Mutating a minibinder against a peroxiredoxin

The surface this binder covers is made mostly of loops, with one short stretch of helix, and mixes exposed hydrophobic side chains with polar and charged ones. It belongs to a thioredoxin-dependent peroxiredoxin from a Flavobacteriales bacterium. All structures and changes in binding described here come from computation, with nothing measured at the bench.

Target sequence: MLNPGSQAPELLLEDQKGRMFRLSSLRGKSCAVVYFYPKDETPVCTAEACGFRDRFADFEALGAVVIGISRDSATSHRAFAERHRLPFLLLSDPQEEAFRAFGLRHVLGFRQRATFVVDDRGIIRASITSWLDADKHVRNALKSLRDQRFTRS

Starting binder, a helical protein of 90 residues: MSEEKEALREILEEVERAPDEKIFSILLELMDEFPPFREAAEETLREIFGWDWEEFRRNYPSWSKPEYGSEEDAERVRRDMLRFLEELLR

Folding the sequences together gives this model.
């Protein structure tokens, strides 16, 4: 898994509206919270997405774009976002190119869950892992963004 | 220790520490996304809820925190989940 201080890999992936997204489009503009989850609509993945949704205004106030990534299709992501009123990007990674580029792995068929906080220069500032604790991903991403604001100032 | 055993230990520790109100959601996540665990756990699910996995999954609202059973049920489910995970470590 990529460590803090690394340059985040480029993403070029389709979002839930069928548009292509590039992570480098945020350079000089916004931080990013890039979180990888196993699959749309599972209980923990839904709790994680809803947790990011419920704190979305906090992420925006900290200058961060929230981005969820899974193997699911853009069509699945659209349905997931509509059902749960998810206001952020969901990117389709069906070949696991982004997953492997960020250094994530499967364990006995179970996909690793991780969140990366990427600053506006494209540098990873935090790597958060937990297989099953959705709240940890949301809380620690916010903590990292707040800590960066103090460090930058 | 292998990467697989390290990860299984991490998962086991997260199940052990999880709040009771999250245990059932964690069970469903592992049943859906972790095939070796599902195979071991299916009989317990049927005994506790009286459903097979497919029937239960269709009726479970994935976007809300479920309120299932008693505190005793959550503890029994946690204990069985830990047993299954420990067997995978062996």
């Amino acid at each position: 898994m990529l460590n803090p201080g690394s340059q985040a890999p480029e993403l070029l992936l389709e979002d839930q509206k069928g548009r292509m997204f590039r992570l480098s489009s945020l350079r000089g503009k916004s931080c990013a919270v890039v979180y990888f989850y196993p699959k749309d609509e599972t209980p923990v993945c839904t709790a994680e997405a809803c947790g990011f949704r419920d704190r979305f205004a906090d992420f925006e106030a900290l200058g961060a774009v929230v981005i969820g990534i899974s193997r699911d299709s853009a069509t699945s992501h659209r349905a997931f976002a509509e059902r749960h009123r998810l206001p952020f990007l969901l990117l389709s990674d069906p070949q696991e190119e982004a997953f492997r580029a960020f250094g994530l792995r499967h364990v006995l068929g179970f996909r690793q869950r991780a969140t990366f906080v990427v600053d506006d220069r494209g540098i990873i500032r935090a790597s958060i892992t937990s297989w099953l604790d959705a709240d940890k991903h949301v809380r620690n991403a916010l903590k990292s963004l707040r800590d960066q604001r103090f460090t930058r100032s | 220790m292998s990467e697989e055993k390290e990860a299984l230990r991490e998962i086991l520790e997260e199940v052990e520490r999880a709040p009771d109100e999250k245990i059932f959601s964690i069970l469903l996540e592992l049943m859906d996304e972790f095939p070796p665990f599902r195979e071991a756990a299916e009989e317990t699910l049927r005994e506790i809820f009286g459903w097979d996995w497919e029937e239960f999954r269709r009726n479970y609202p994935s976007w809300s925190k479920p309120e299932y059973g008693s505190e005793e049920d959550a503890e029994r489910v946690r204990r069985d989940m830990l047993r299954f995970l420990e067997e995978l470590l062996r």

Each mutant is made from, and compared with, the current lead, which at first is the starting binder. Mutations are always in the binder, and target residues are marked as such.

1. Problem: After Ile26Val and Arg57Leu, does predicted binding go down? Solution: Yes, it goes down, and the lead stays. In helix 2, Val26 touches target Leu132 as isoleucine did, but with one carbon fewer it may fill the space less well. Position 57, in helix 4, makes no lasting target contact in either form. Binder Glu29 gains contact with target Leu132, while binder Glu33 lets go of target Lys39 and Thr42. Neither mutation can be blamed alone.

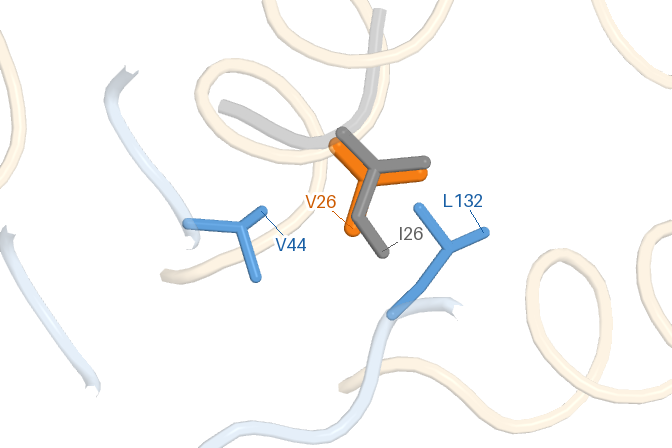
Ile26Val near target Val44 and Leu132, with the old side chain gray, the new one orange and target residues blue. Dashes in these pictures mark polar contacts in a single prediction; the description keeps to bonds found in a majority of the models.

2. Problem: Are Ala7Ser and Phe34Pro expected to increase affinity for the target? Solution: No, a decrease is expected, and both are dropped. Ser7, in helix 1, keeps alanine's contacts with target Val107 and Trp131, though it brings a hydroxyl to a greasy spot. Loop residue Phe34 lay against target Leu108 and Phe110, whereas proline meets only target Gly109. Binder Phe37 picks up target Phe110, but binder Leu30 loses target Leu132 and binder Glu33 loses target Lys39. Poorer hydrophobic cover is a plausible cause.

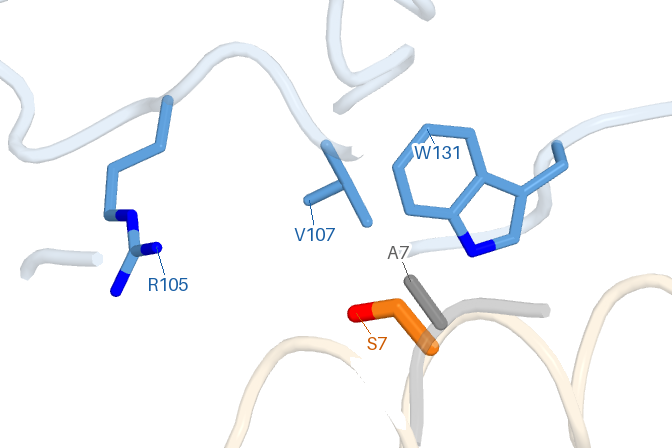
Ala7Ser with target Arg105, Val107 and Trp131.

3. Problem: True or false: with Ala7Phe and Glu14Lys, the binder is predicted to bind less well than the current lead. Solution: True, far less well, so the lead stands. The mutant cannot be placed reliably on the target, leaving only the old contacts as clues. Glu14, in helix 1, hydrogen-bonds to target Ser130 and to the backbone of target Trp131 and Leu132. Lysine cannot accept hydrogen bonds as a carboxylate does. Phenylalanine may also be too large for alanine's place beside target Val107 and Trp131.

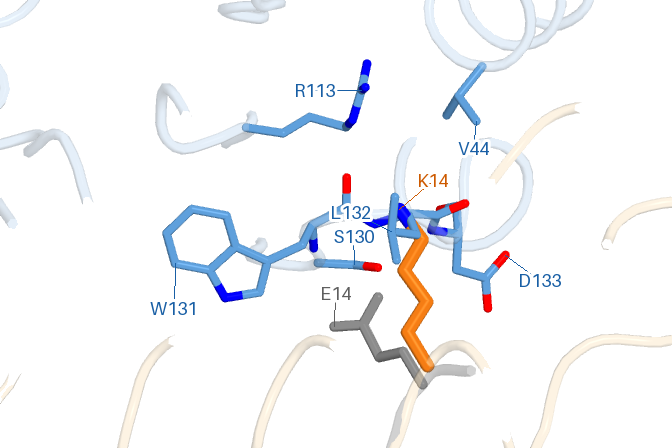
Glu14Lys, overlaid on the earlier design's pose, with target Arg113, Ser130, Trp131 and Leu132.

4. Problem: Sort Glu14Ser with Glu29Trp into one of three predicted bins: stronger binder, weaker binder or no change. Solution: Much weaker binder, and it is discarded. No trustworthy complex emerges. Serine is probably too short to reach the partners of Glu14. In helix 2, Glu29 hydrogen-bonds to target Thr42 and the backbone of target Val44, and forms a salt bridge with target Arg113. A bulky, uncharged tryptophan is unlikely to replace that network. Either loss could be enough.

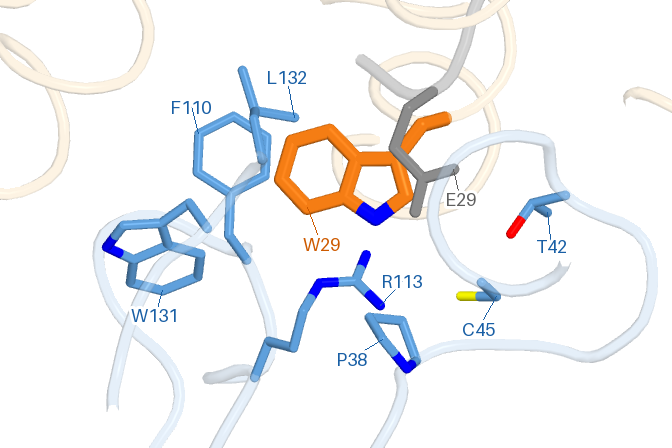
Glu29Trp with target Thr42, Cys45, Phe110 and Arg113.

5. Problem: Would a mutant with Glu14Arg and Pro35Lys be predicted to outcompete the current lead? Solution: No, it would plausibly lose by a wide margin, and it is set aside. Its position on the target is uncertain. Pro35, in helix 3, only grazed target Leu108, although replacing a proline can alter local structure. The likelier cause is Arg14, which offers hydrogen-bond donors where the target backbone appears to need an acceptor.

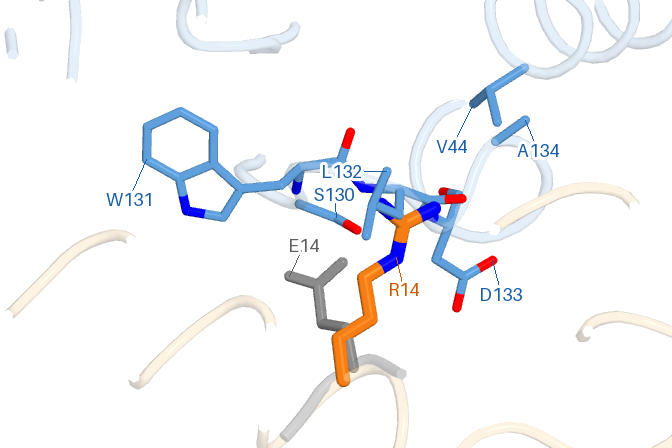
Glu14Arg, overlaid on the earlier design's pose, with target Ser130, Trp131, Leu132 and Asp133.

6. Problem: Following Glu33Asp and Trp63Tyr, does modelled binding fall? Solution: No, it stays about level, and the lead is kept. In helix 2, the shorter Asp33 still touches target Lys39 and Phe110, but gives up the salt bridge to that lysine and the contact with target Thr42. Loop residue 63 moves from target His84 to target Thr42 and Pro43. Either the salt bridge matters little or the tyrosine makes up for it.

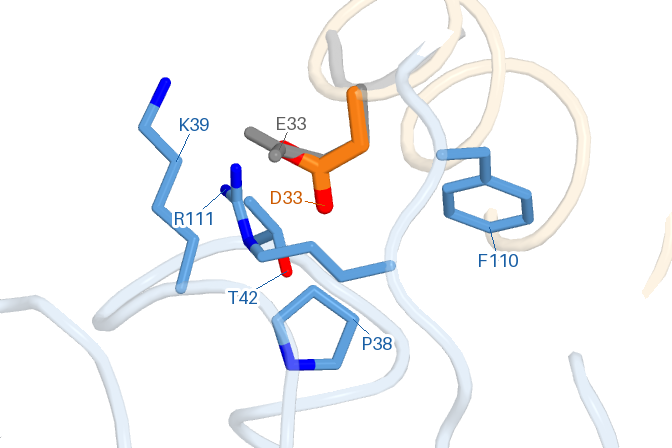
Glu33Asp with target Pro38, Lys39, Thr42 and Phe110.

7. Problem: Is higher affinity expected from Glu3Phe and Glu29Arg? Solution: No, a large decrease is expected, and neither is kept. The modelling finds no convincing way to dock this mutant. Glu3, in helix 1, had only a glancing contact with target Arg105. Glu29 is much more involved, and arginine there would bring a positive charge toward target Arg113 while removing a hydrogen-bond acceptor. Together with mutant 4, this suggests that the site needs the carboxylate.

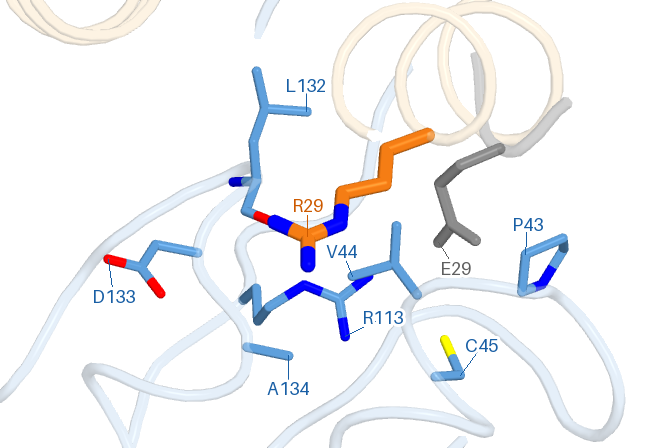
Glu29Arg with target Pro43, Val44, Arg113 and Leu132.

8. Problem: True or false: Val15Phe with Glu33Tyr lowers predicted binding relative to the current lead. Solution: True, it is modelled to bind less well, and the lead remains. Tyr33 stays against target Phe110, trades target Lys39 for Pro38, and hydrogen-bonds to target Thr42. Phe15, in helix 1, skims target Leu132 just as valine did, while binder Glu14 gains contact with that leucine. These contacts do not clearly explain the decline, though the larger residue 15 might disturb the binder's own packing.

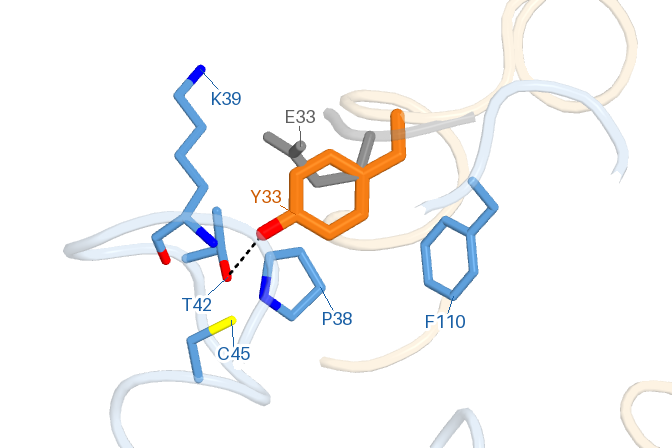
Glu33Tyr with target Pro38, Lys39, Thr42 and Phe110.

9. Problem: Which predicted bin fits Glu14His with Glu33Asp: stronger, weaker or unchanged? Solution: Weaker by a long way, so the lead is unchanged. No dependable bound arrangement is found. Since Glu33Asp was tolerated in mutant 6, suspicion falls on His14. Histidine can accept a hydrogen bond, but its ring probably cannot match a carboxylate's grip on target Ser130 and the adjoining backbone.

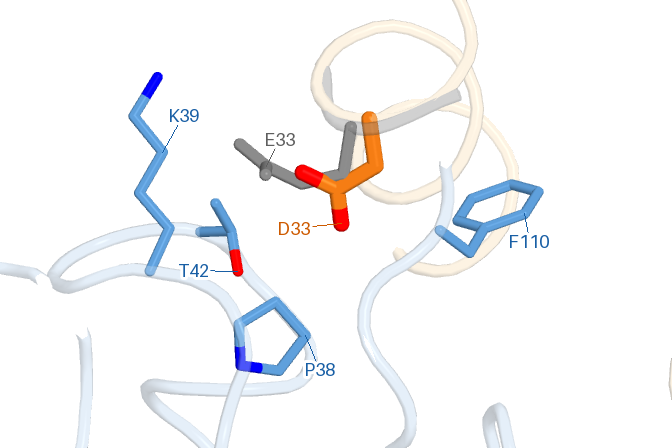
Glu33Asp with target Pro38, Lys39, Thr42 and Phe110.

10. Problem: Would Val15Glu with Lys22Arg be expected to beat the current lead for the target? Solution: No, it would plausibly lose heavily, and it goes no further. The complex is too uncertain to read new contacts from. Lys22, in helix 2, formed a salt bridge with target Asp135, which arginine could in principle preserve. Val15 lay at the edge of target Leu132, and a charge there may be hard to bury or may repel binder Glu14. That makes Val15Glu the likelier cause, though it is not tested alone.

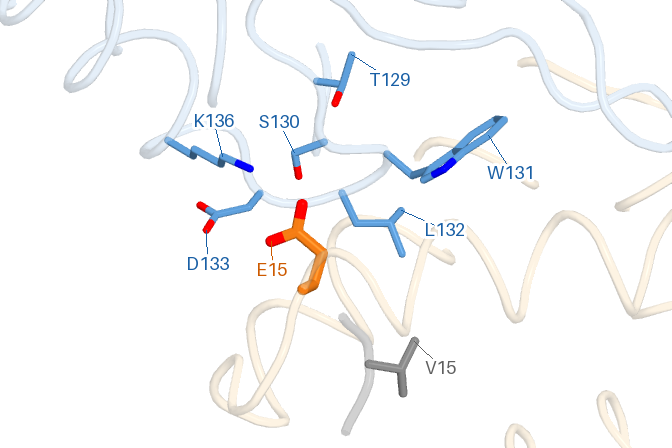
Val15Glu, overlaid on the earlier design's pose, with target Ser130, Leu132, Asp133 and Lys136.

11. Problem: After Leu28Trp and Phe34Met, does predicted binding go down? Solution: No, it goes up, and this mutant becomes the current lead. In helix 2, Leu28 touched target Pro43, and the broader tryptophan covers target Thr42 as well. Met34 keeps phenylalanine's contacts with target Leu108 and Phe110, which proline lost, and its flexible chain may fit them better. Binder Leu8 now reaches target Val107, and binder Glu29 reaches target Phe110. Binder Glu33 leaves target Lys39 and Thr42 for a salt bridge with target Arg111, so its old contacts seem dispensable. The credit belongs to the pair.

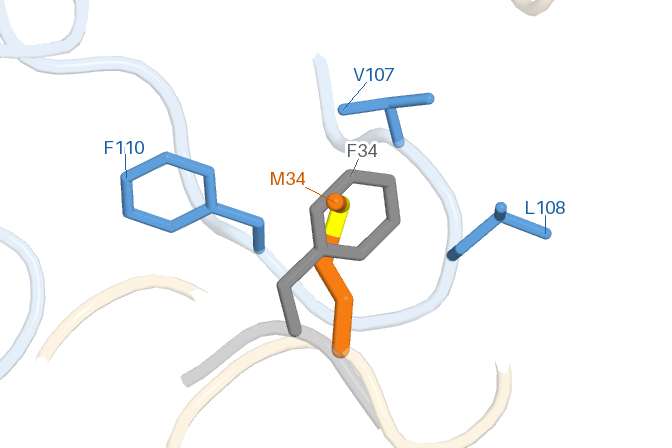
Phe34Met with target Val107, Leu108 and Phe110.

12. Problem: Should Ile11Thr and Glu14Pro be expected to raise affinity? Solution: No, a steep drop is expected, and the lead holds. The mutant has no credible placement on the target. Ile11, in helix 1, rested against target Phe110 and Trp131, and threonine is smaller and more polar than those rings would seem to favor. Proline removes the hydrogen bonds made by Glu14 and is also likely to distort the helix.

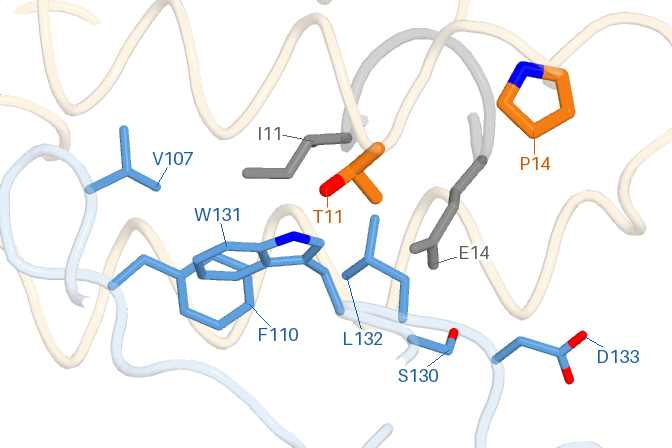
Glu14Pro and Ile11Thr, overlaid on the earlier design's pose, with target Phe110, Ser130, Trp131 and Leu132.

13. Problem: True or false: with Glu4Arg and Glu33His, modelled binding falls below that of the current lead. Solution: False, it improves, and this mutant takes over as lead. In helix 1, Arg4 lies against target Leu108, as Glu4 did in the preceding lead. His33 gives up the salt bridge with target Arg111 but keeps target Phe110 and adds target Pro38 and Lys39. Binder Glu29 loses its contact with target Phe110. A compact ring may suit this spot better than the larger tyrosine of mutant 8, although the effect of Arg4 cannot be separated out.

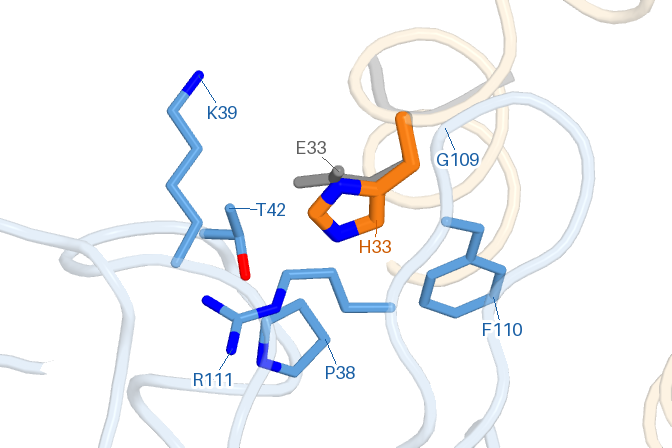
Glu33His with target Pro38, Lys39, Phe110 and Arg111.

14. Problem: Classify Ser62Leu with Arg90Gln by predicted binding: stronger, weaker or no change. Solution: Essentially no change, and neither is adopted. Position 62 is in a loop and position 90 ends the chain. Neither makes lasting contact with the target before or after mutation, which probably explains the level result.

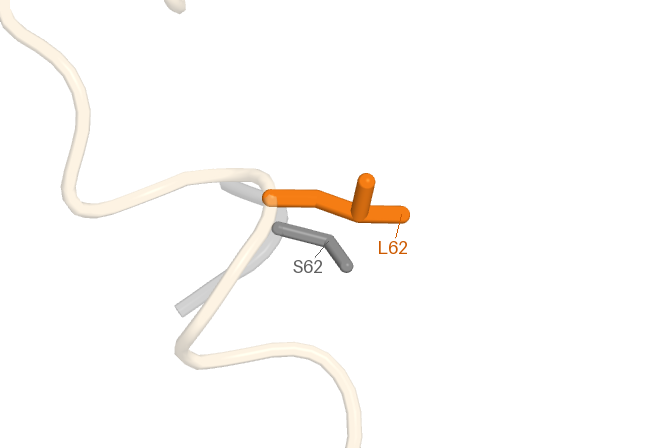
Ser62Leu, with no target residue near enough to be drawn.

15. Problem: Would a mutant carrying Ala7Val and Glu10Tyr be predicted to outcompete the current lead? Solution: No, it would plausibly lose, and both are dropped. Glu10, in helix 1, had a salt bridge with target Arg105 and a hydrogen bond to target Trp131. Tyrosine loses these, instead leaning on that tryptophan and hydrogen-bonding to the backbone of target Thr129. Binder Glu3 takes up the salt bridge. Val7 still meets target Val107 and Trp131, but its extra bulk may shift the binder, since binder Glu14 loses its packing against target Trp131 and binder Glu29 its packing against target Thr42.

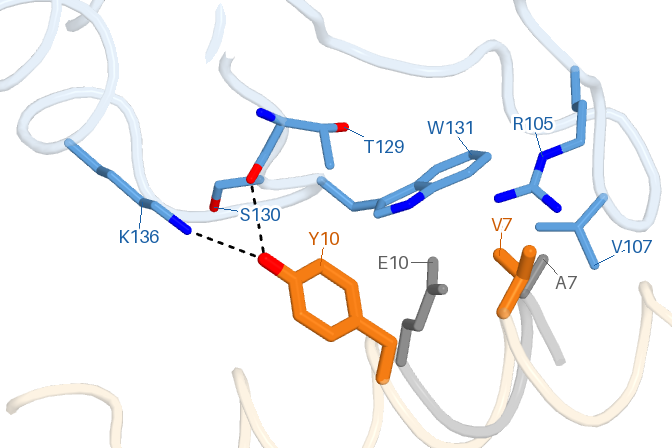
Glu10Tyr and Ala7Val with target Arg105, Val107, Thr129 and Trp131.

The best design overall is mutant 13, which carries Glu4Arg, Leu28Trp, Glu33His and Phe34Met. It is predicted to bind better than the starting binder, with a confidently modelled interface.

Final sequence: MSERKEALREILEEVERAPDEKIFSILWELMDHMPPFREAAEETLREIFGWDWEEFRRNYPSWSKPEYGSEEDAERVRRDMLRFLEELLR

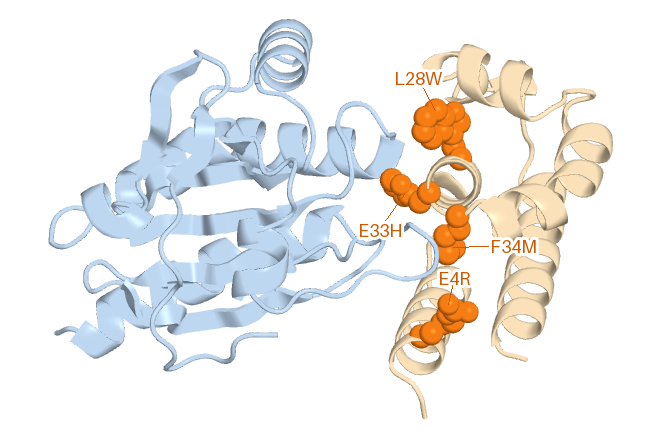
The whole final complex, with the target pale blue, the binder pale orange and side chains that differ from the start as orange spheres.

The predictions favor a binder with two glutamate anchors. Binder Glu14 engages target Ser130 and the backbone of target Trp131 and Leu132, while binder Glu29 engages target Thr42, Val44 and Arg113. Every mutant that replaces either is predicted to bind far worse, though each also carries a second mutation.

Around these anchors, the models favor hydrophobic cover for target Val107, Leu108, Phe110, Trp131 and Leu132, supplied by a small binder Ala7 together with Leu8, Ile11, Ile26, Leu30 and Met34. They also favor keeping binder Glu10 near target Arg105 and Trp131. The predicted gains come from paired changes: a broad Trp28 over target Thr42 and Pro43 with a flexible Met34, and a compact His33 beside target Pro38, Lys39 and Phe110 with Arg4. Binder position 33 does not appear to need a salt bridge.

The predictions argue against losing either anchor's carboxylate, and more tentatively against enlarging binder Ala7 or making it polar, putting bulk or charge at position 15, shrinking Ile11 or Ile26, or placing proline at position 34.